Designing a minibinder against FucIase

How can a small helical protein grip a surface where greasy side chains and exposed backbone lie among charged groups? Covering nonpolar atoms releases water favorably, but any polar group buried with them needs a new partner. This site on FucIase, from Actinomycetes, poses that problem.

The target sequence, possibly a single domain, is MARIGVSSISDGRDFVARDLVGHIDDATTALAEALRKEGHEVIVAPEIVWTNELATSQARWLADRRPDLTIFNYAVWAFPHFTMLAAEATPGPLLLMANIDPAQPGMVGMLAGGGGLDQIGRVHSRAWGDIEDPAVRGRVLT

The 63-residue starting binder is GEEEKKKEMVKKLRKLFEDYDKATSSEDVIDVHRKMAEVVGEYKDDLEGFSEAIYNVYVEFFQ

Computed backbone of the complex, before any changes:
Amino acid sequence: MARIGVSSISDGRDFVARDLVGHIDDATTALAEALRKEGHEVIVAPEIVWTNELATSQARWLADRRPDLTIFNYAVWAFPHFTMLAAEATPGPLLLMANIDPAQPGMVGMLAGGGGLDQIGRVHSRAWGDIEDPAVRGRVLT
Amino acid sequence: GEEEKKKEMVKKLRKLFEDYDKATSSEDVIDVHRKMAEVVGEYKDDLEGFSEAIYNVYVEFFQ
């Protein structure tokens, strides 16, 4: 049992972010529900991050609620500097999580954001795959 | 070796970031997202080691 914060990060071009909202919301819901079935309390940041201001504000919103773990969720390509800004406002354990969807893959955004975090020494974990896979879920709490 | 693979990936990604910058519709942008994932997938055994290179291409192109 843990309190888990989730913030989903997107492409920063507004027409792209707008068109991807449904896909990102579906991925976010699937992640949250899978973690809730494991007995965790899941708190989802209310807005998808597609601007600098949202990267900071959504991370602060989660931090104010004192999660045991924060997950940045990547259902699509996401500007890595959004990851950097969100991480700056995220004081605790951090996991970058990407789906594997050939039509709308999130892994490149996760890796790009993780690369930026590596350069500044921000400790984090990474997981990718289908959240319904027990091995993928097992990484969330390690 | 690993350095040659990283340079190959970076070269392909630079081209795709050019395409990303020129794209004017969501369909075209999403197609570039998919192509970037295909390129990165070619190097799946090295991905964690290449994460910084991916970030650096983004920064280089958008700085």

All structures and binding effects here, however plausible, are computed predictions rather than measurements.

Binder helix 1 meets target D11, R13 and W77. Helix 2 runs from target F15 to P105, and helix 3 lies along the target stretch from M107 to Q119. Every mutation is in the binder. Each mutant is compared with the template, the best design so far, and its mutations are kept only if it does better.

Problem. What follows from A23V in a loop and E52D in helix 3?

Solution. The pair is predicted to impair binding. V23 keeps the backbone hydrogen bond to target R13, but the shorter D52 only grazes target G115 and Q119 and leaves D118. Binder S51 also loses its backbone partners, so helix 3 may sit less snugly.

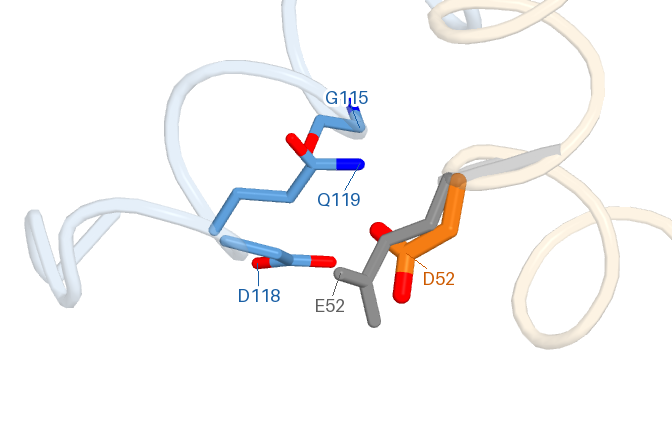
E52D near target G115, D118 and Q119, with the old side chain gray, the new orange and target residues blue. These views use one predicted model apiece and draw its polar contacts as dashes; the description keeps to bonds found in a majority of the models.

Problem. How do S26V in helix 2 and S51W in helix 3 fare?

Solution. By the model, this mutant is far less likely to bind, and its placement is uncertain. The serines hydrogen-bonded to the target, S26 at F15 and D19, S51 at L111, G115 and R126. Both hydroxyls go, and tryptophan may be too bulky so near the target backbone.

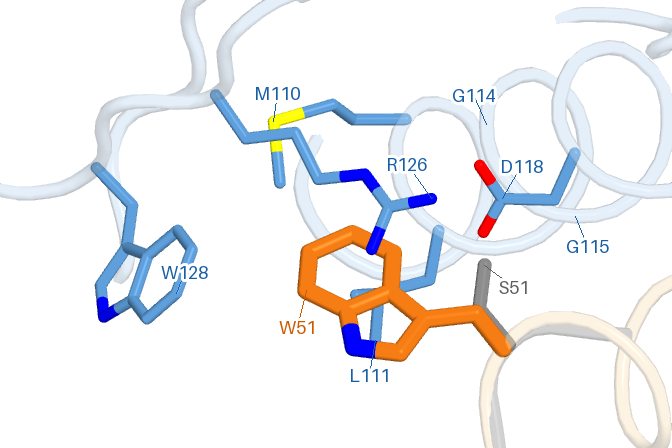
S51W beside target L111, G115 and R126.

Problem. What about E52L with Y55K, both in helix 3?

Solution. They are predicted to impair binding. L52 still rests on target G115 and Q119. K55 hydrogen-bonds to target Q119 but leaves G115, and binder N56 loses its own bond to Q119. A flexible, charged chain probably covers this flat patch less well than a ring.

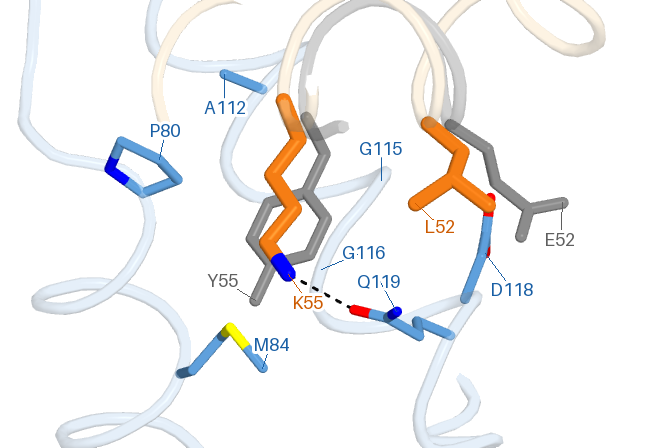
Y55K and E52L near target P80, G115 and Q119.

Problem. What happens with Y20V, T24F, I30S and H33W?

Solution. Predicted binding is greatly impaired. Binder Y20 and H33 both hydrogen-bonded to target D11, and neither replacement does. S30 leaves target L20. Fresh packing, by F24 around target F15 and W33 against target L20 and P105, apparently cannot compensate.

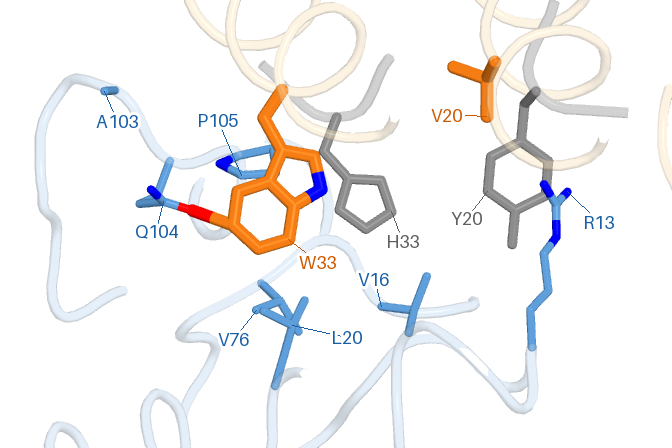
H33W and Y20V among target R13, L20 and P105.

Problem. How does helix 3 respond to S51G and Y55E?

Solution. The mutant is much less likely to bind, by the model. G51 makes only glancing contact, and glycine tends to destabilize helices. E55 hydrogen-bonds to target Q119 but leaves G115 and brings charge beside nonpolar P80 and A112, a likely cost.

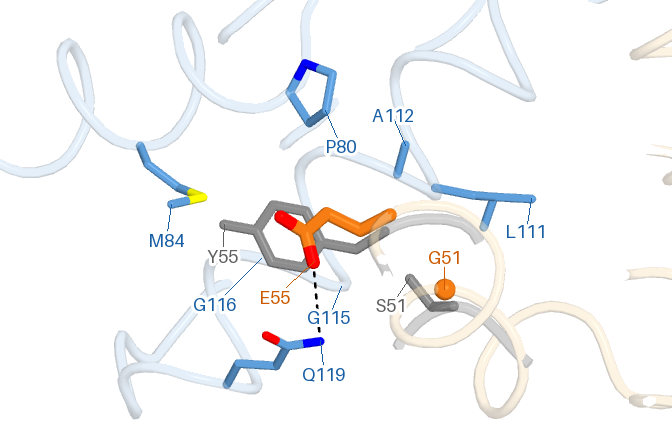
Y55E and S51G near target P80, L111 and Q119.

Problem. What do V29L and A37Q do in helix 2?

Solution. Together they are predicted to impair binding. Q37 gains a hydrogen bond to the backbone of target I100, while L29 trades target V16 for R13 and W77. Binder H33 loses its bond to target D11, but these mixed changes offer no clear explanation.

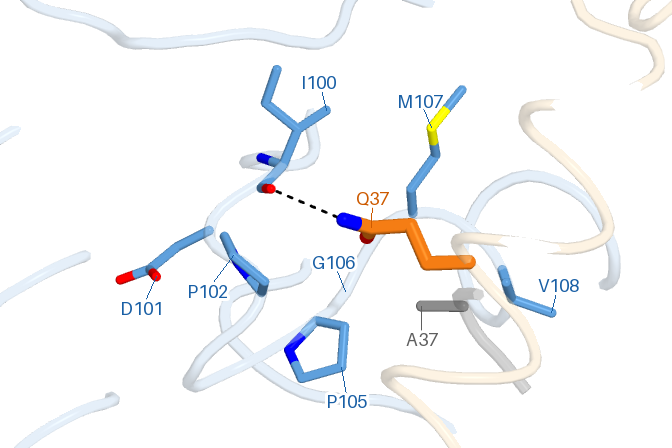
A37Q beside target I100 and P105.

Problem. What if helix 2 takes S26G and M36V?

Solution. The model makes binding far less likely and cannot place the binder reliably. Glycine removes the hydroxyl that engaged target D19, and valine may fall short of target W77 and V108, which methionine touched.

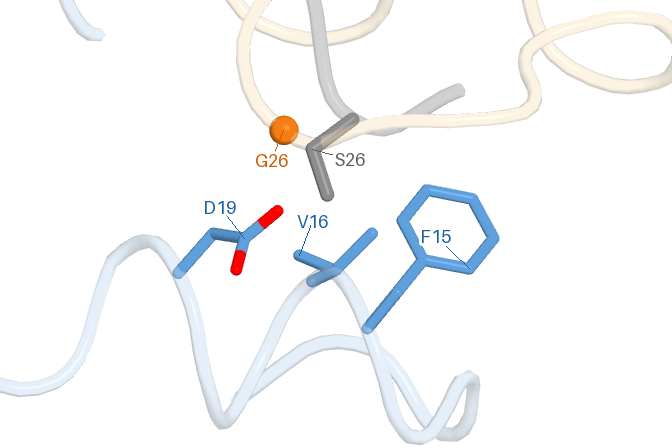
S26G near target F15, V16 and D19.

Problem. Where do F17L, A23L, R34I and M36R lead?

Solution. They are predicted to impair binding severely, leaving no trustworthy complex. Binder F17 and M36 both lay against target W77, and R34 bonded to the backbone of target A103. Arginine beside that nonpolar surface is one suspect among several.

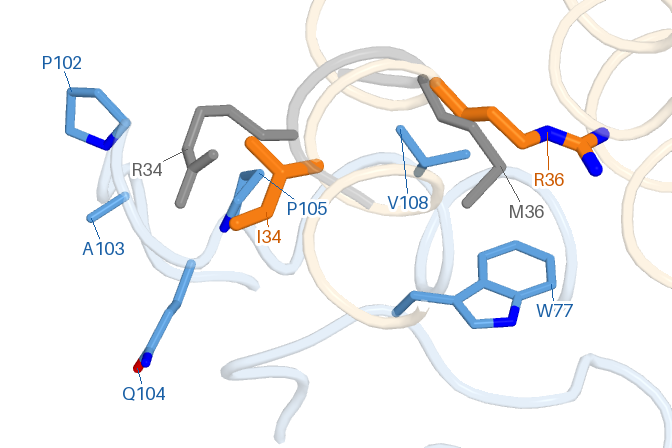
R34I and M36R, overlaid on the earlier design's pose, near target W77, A103 and V108.

Problem. What comes of H33M, A37L, E52I and Y58L?

Solution. Binding becomes much less likely, by the model, with no dependable arrangement. The nonpolar replacements cannot reproduce the hydrogen bonds from binder H33 to target D11 and binder Y58 to target H81. Both rings also touched target W77, so packing may suffer too.

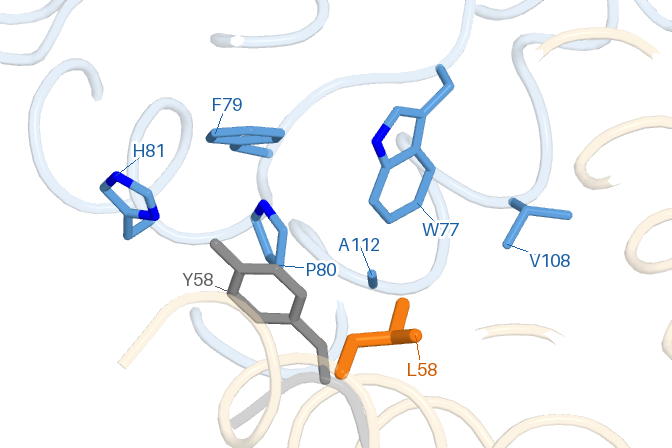
Y58L near target W77, P80 and H81.

Problem. How do Y20W, S25Q, S51D and Y58V compare with the template?

Solution. The set is predicted to impair binding sharply. W20 preserves the tyrosine's contacts, and Q25 stays peripheral. D51 forms a salt bridge with target R126 but sits near target D118, where repulsion may cancel the benefit. V58 loses the bond to target H81.

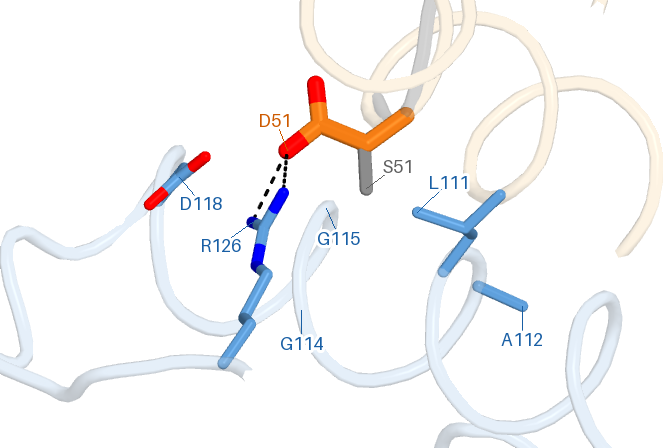
S51D among target G115, D118 and R126.

Problem. What is the effect of Y20L, H33V, M36I and L47E?

Solution. By the model, the mutant is far less likely to bind. Binder L20 and V33 touch target W77 but cannot hydrogen-bond to D11, possibly leaving that charge poorly satisfied. I36 loses target W77, and E47 exchanges packing on target M107 for a salt bridge with R126.

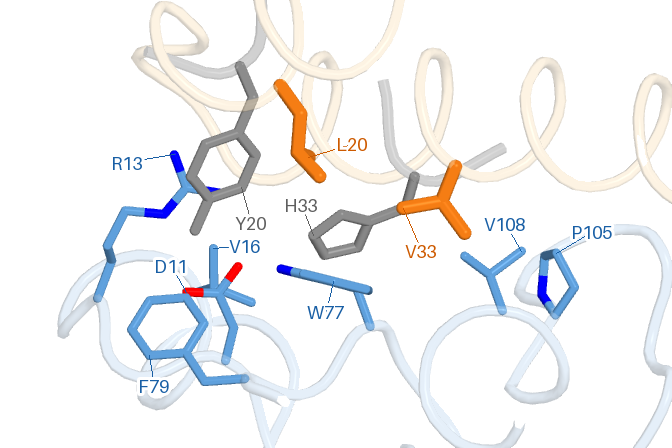
H33V and Y20L near target D11, W77 and P105.

Problem. What about I30A in helix 2 with I54L in helix 3?

Solution. The pair is predicted to improve binding and becomes the template. A30 gives up target L20, while L54 keeps target L111 and A112 and adds V108. Binder H33 and M36 now touch target P105, although H33 loses its bond to D11. Better nonpolar fit is a plausible cause, but neither mutation is tested alone.

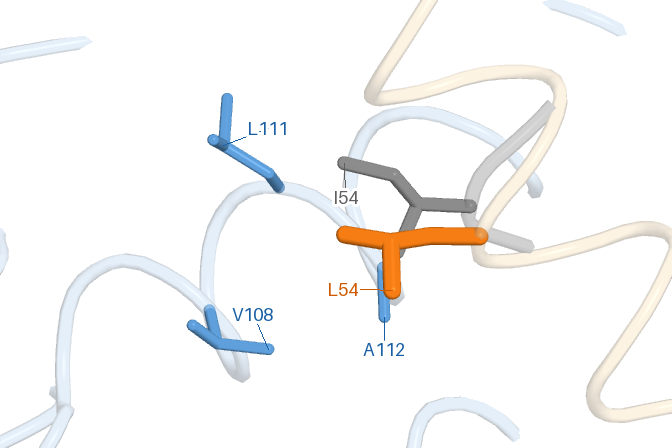
I54L beside target V108, L111 and A112.

Problem. What follows from V40Y, S51D, Y55W and N56L?

Solution. Predicted binding is heavily impaired. Y40 shifts from target V108 to L111, and W55 reaches target H81 and M84. However, L56 forfeits the bond to target Q119, and D51 again pairs with target R126 while approaching D118, a probable penalty.

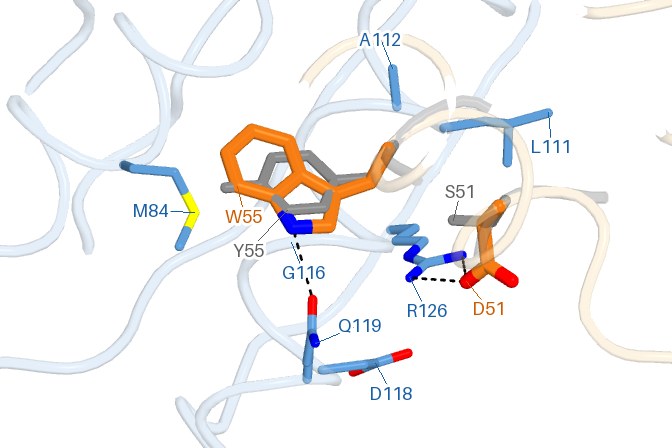
Y55W and S51D near target M84, D118 and R126.

Problem. How do the neighboring mutations F50W and S51G fare?

Solution. The mutant is much less likely to bind, by the model, and its position is unresolved. Both original residues touched target L111. A larger ring beside a flexible glycine may unsettle helix 3 there.

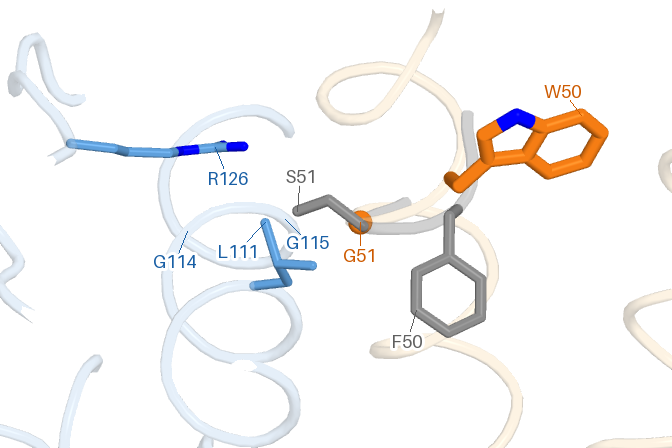
S51G and F50W near target L111 and G115.

Problem. What do D21E, L47K, S51I and Y55F bring?

Solution. They are predicted to impair binding greatly, with no reliable docking. Binder D21 was peripheral, and F55 keeps a ring. Lysine puts charge where leucine met target M107 and W128, and branched I51 may crowd the target helix, but the causes cannot be separated.

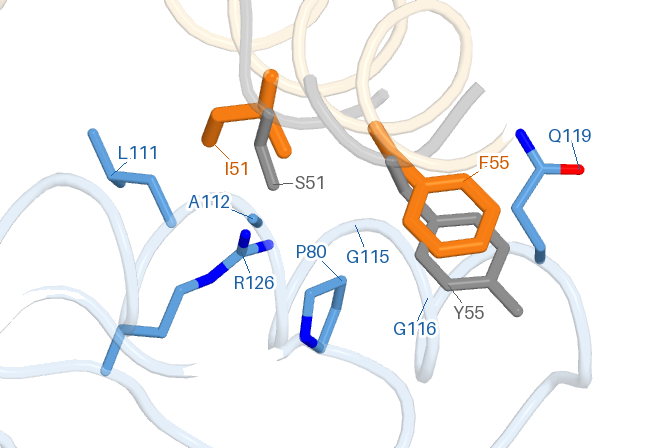
Y55F and S51I near target P80, L111 and G115.

Problem. What happens to the tyrosine sites with Y20F and Y55H?

Solution. By the model, binding is far less likely, and no convincing complex emerges. F20 lacks the hydroxyl suited to target D11. Histidine offers a smaller, more polar ring to target P80, G115 and G116. Either change could matter.

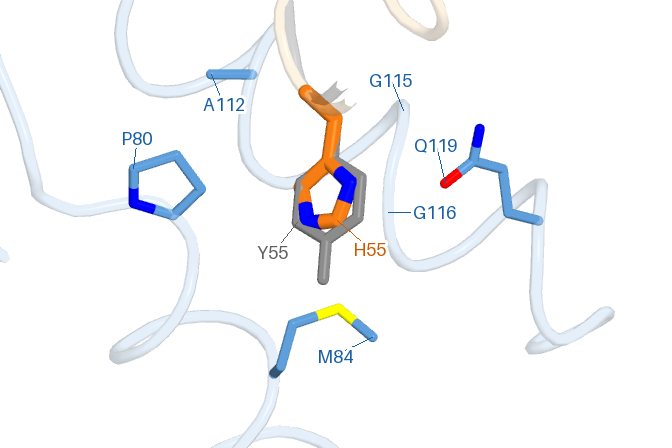
Y55H near target P80, G115 and G116.

Problem. What results from E38K, K44L, S51A and Y55F?

Solution. This set is predicted to improve binding and becomes the template. K38 makes no lasting target contact, and L44 just brushes target M107. A51 gives up serine's hydrogen bonds but still packs against target L111, while F55 keeps the tyrosine's packing and adds target M84. A small helix-favoring residue beside a nonpolar ring may suit this surface, though the credit belongs to the whole set.

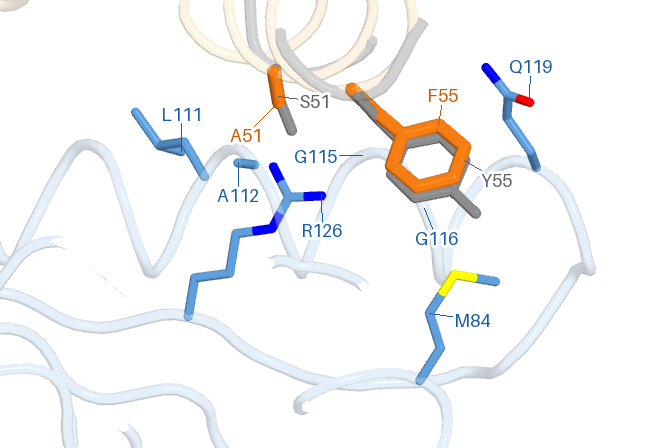
Y55F and S51A near target M84, L111 and G115.

Problem. Where do A23G, A51T, F55M and Y58R take the design?

Solution. They are predicted to impair binding severely, leaving the geometry in doubt. Helix 3 loses the rings that flanked target P80, and threonine adds a branch beside target L111. Glycine may loosen the loop that bonded to target R13.

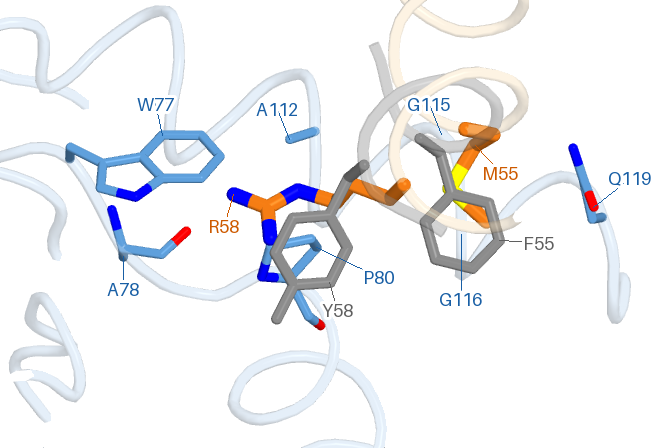
F55M and Y58R, overlaid on the earlier design's pose, near target W77, P80 and Q119.

The best design overall carries I30A, E38K, K44L, S51A, I54L and Y55F. By the model, it is far more likely to bind than the starting binder, and its interface is confidently predicted.

Its sequence is GEEEKKKEMVKKLRKLFEDYDKATSSEDVADVHRKMAKVVGEYLDDLEGFAEALFNVYVEFFQ

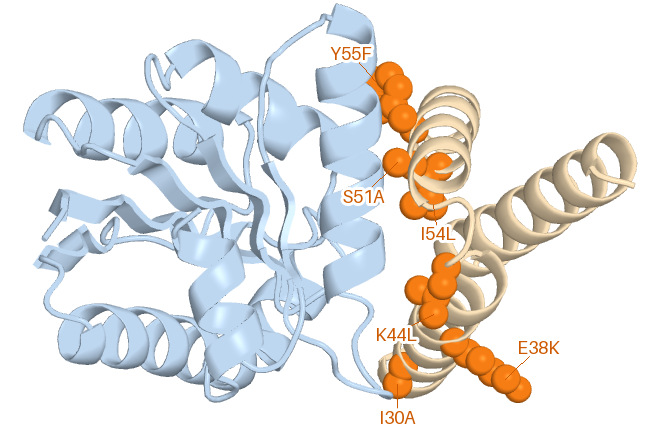
The whole final complex, with the target pale blue, the binder pale orange and side chains changed from the start as orange spheres.

What does this target want? Mutations always came in groups, so single-position preferences are inferences. The predictions favor a closely fitted, largely nonpolar helix 3: binder L47 against target M107 and W128, F50 and a small A51 against target L111, and L54 over target V108 and A112. Binder F55 lays a ring across target G115 and G116, while Y58 packs on target W77 and P80 and bonds to H81.

Elsewhere they favor nonpolar F17 and M36 against target W77, and hydrogen bonds from binder Y20 to target D11 and R13, binder S26 to target D19, binder H33 to target Q104, and binder N56 to target Q119. They disfavor glycine, branching, bulk or negative charge at binder position 51, charge at 36, 47 or 55, and removing the rings at 20 and 58. A new salt bridge or extra contact does not by itself make predicted binding better.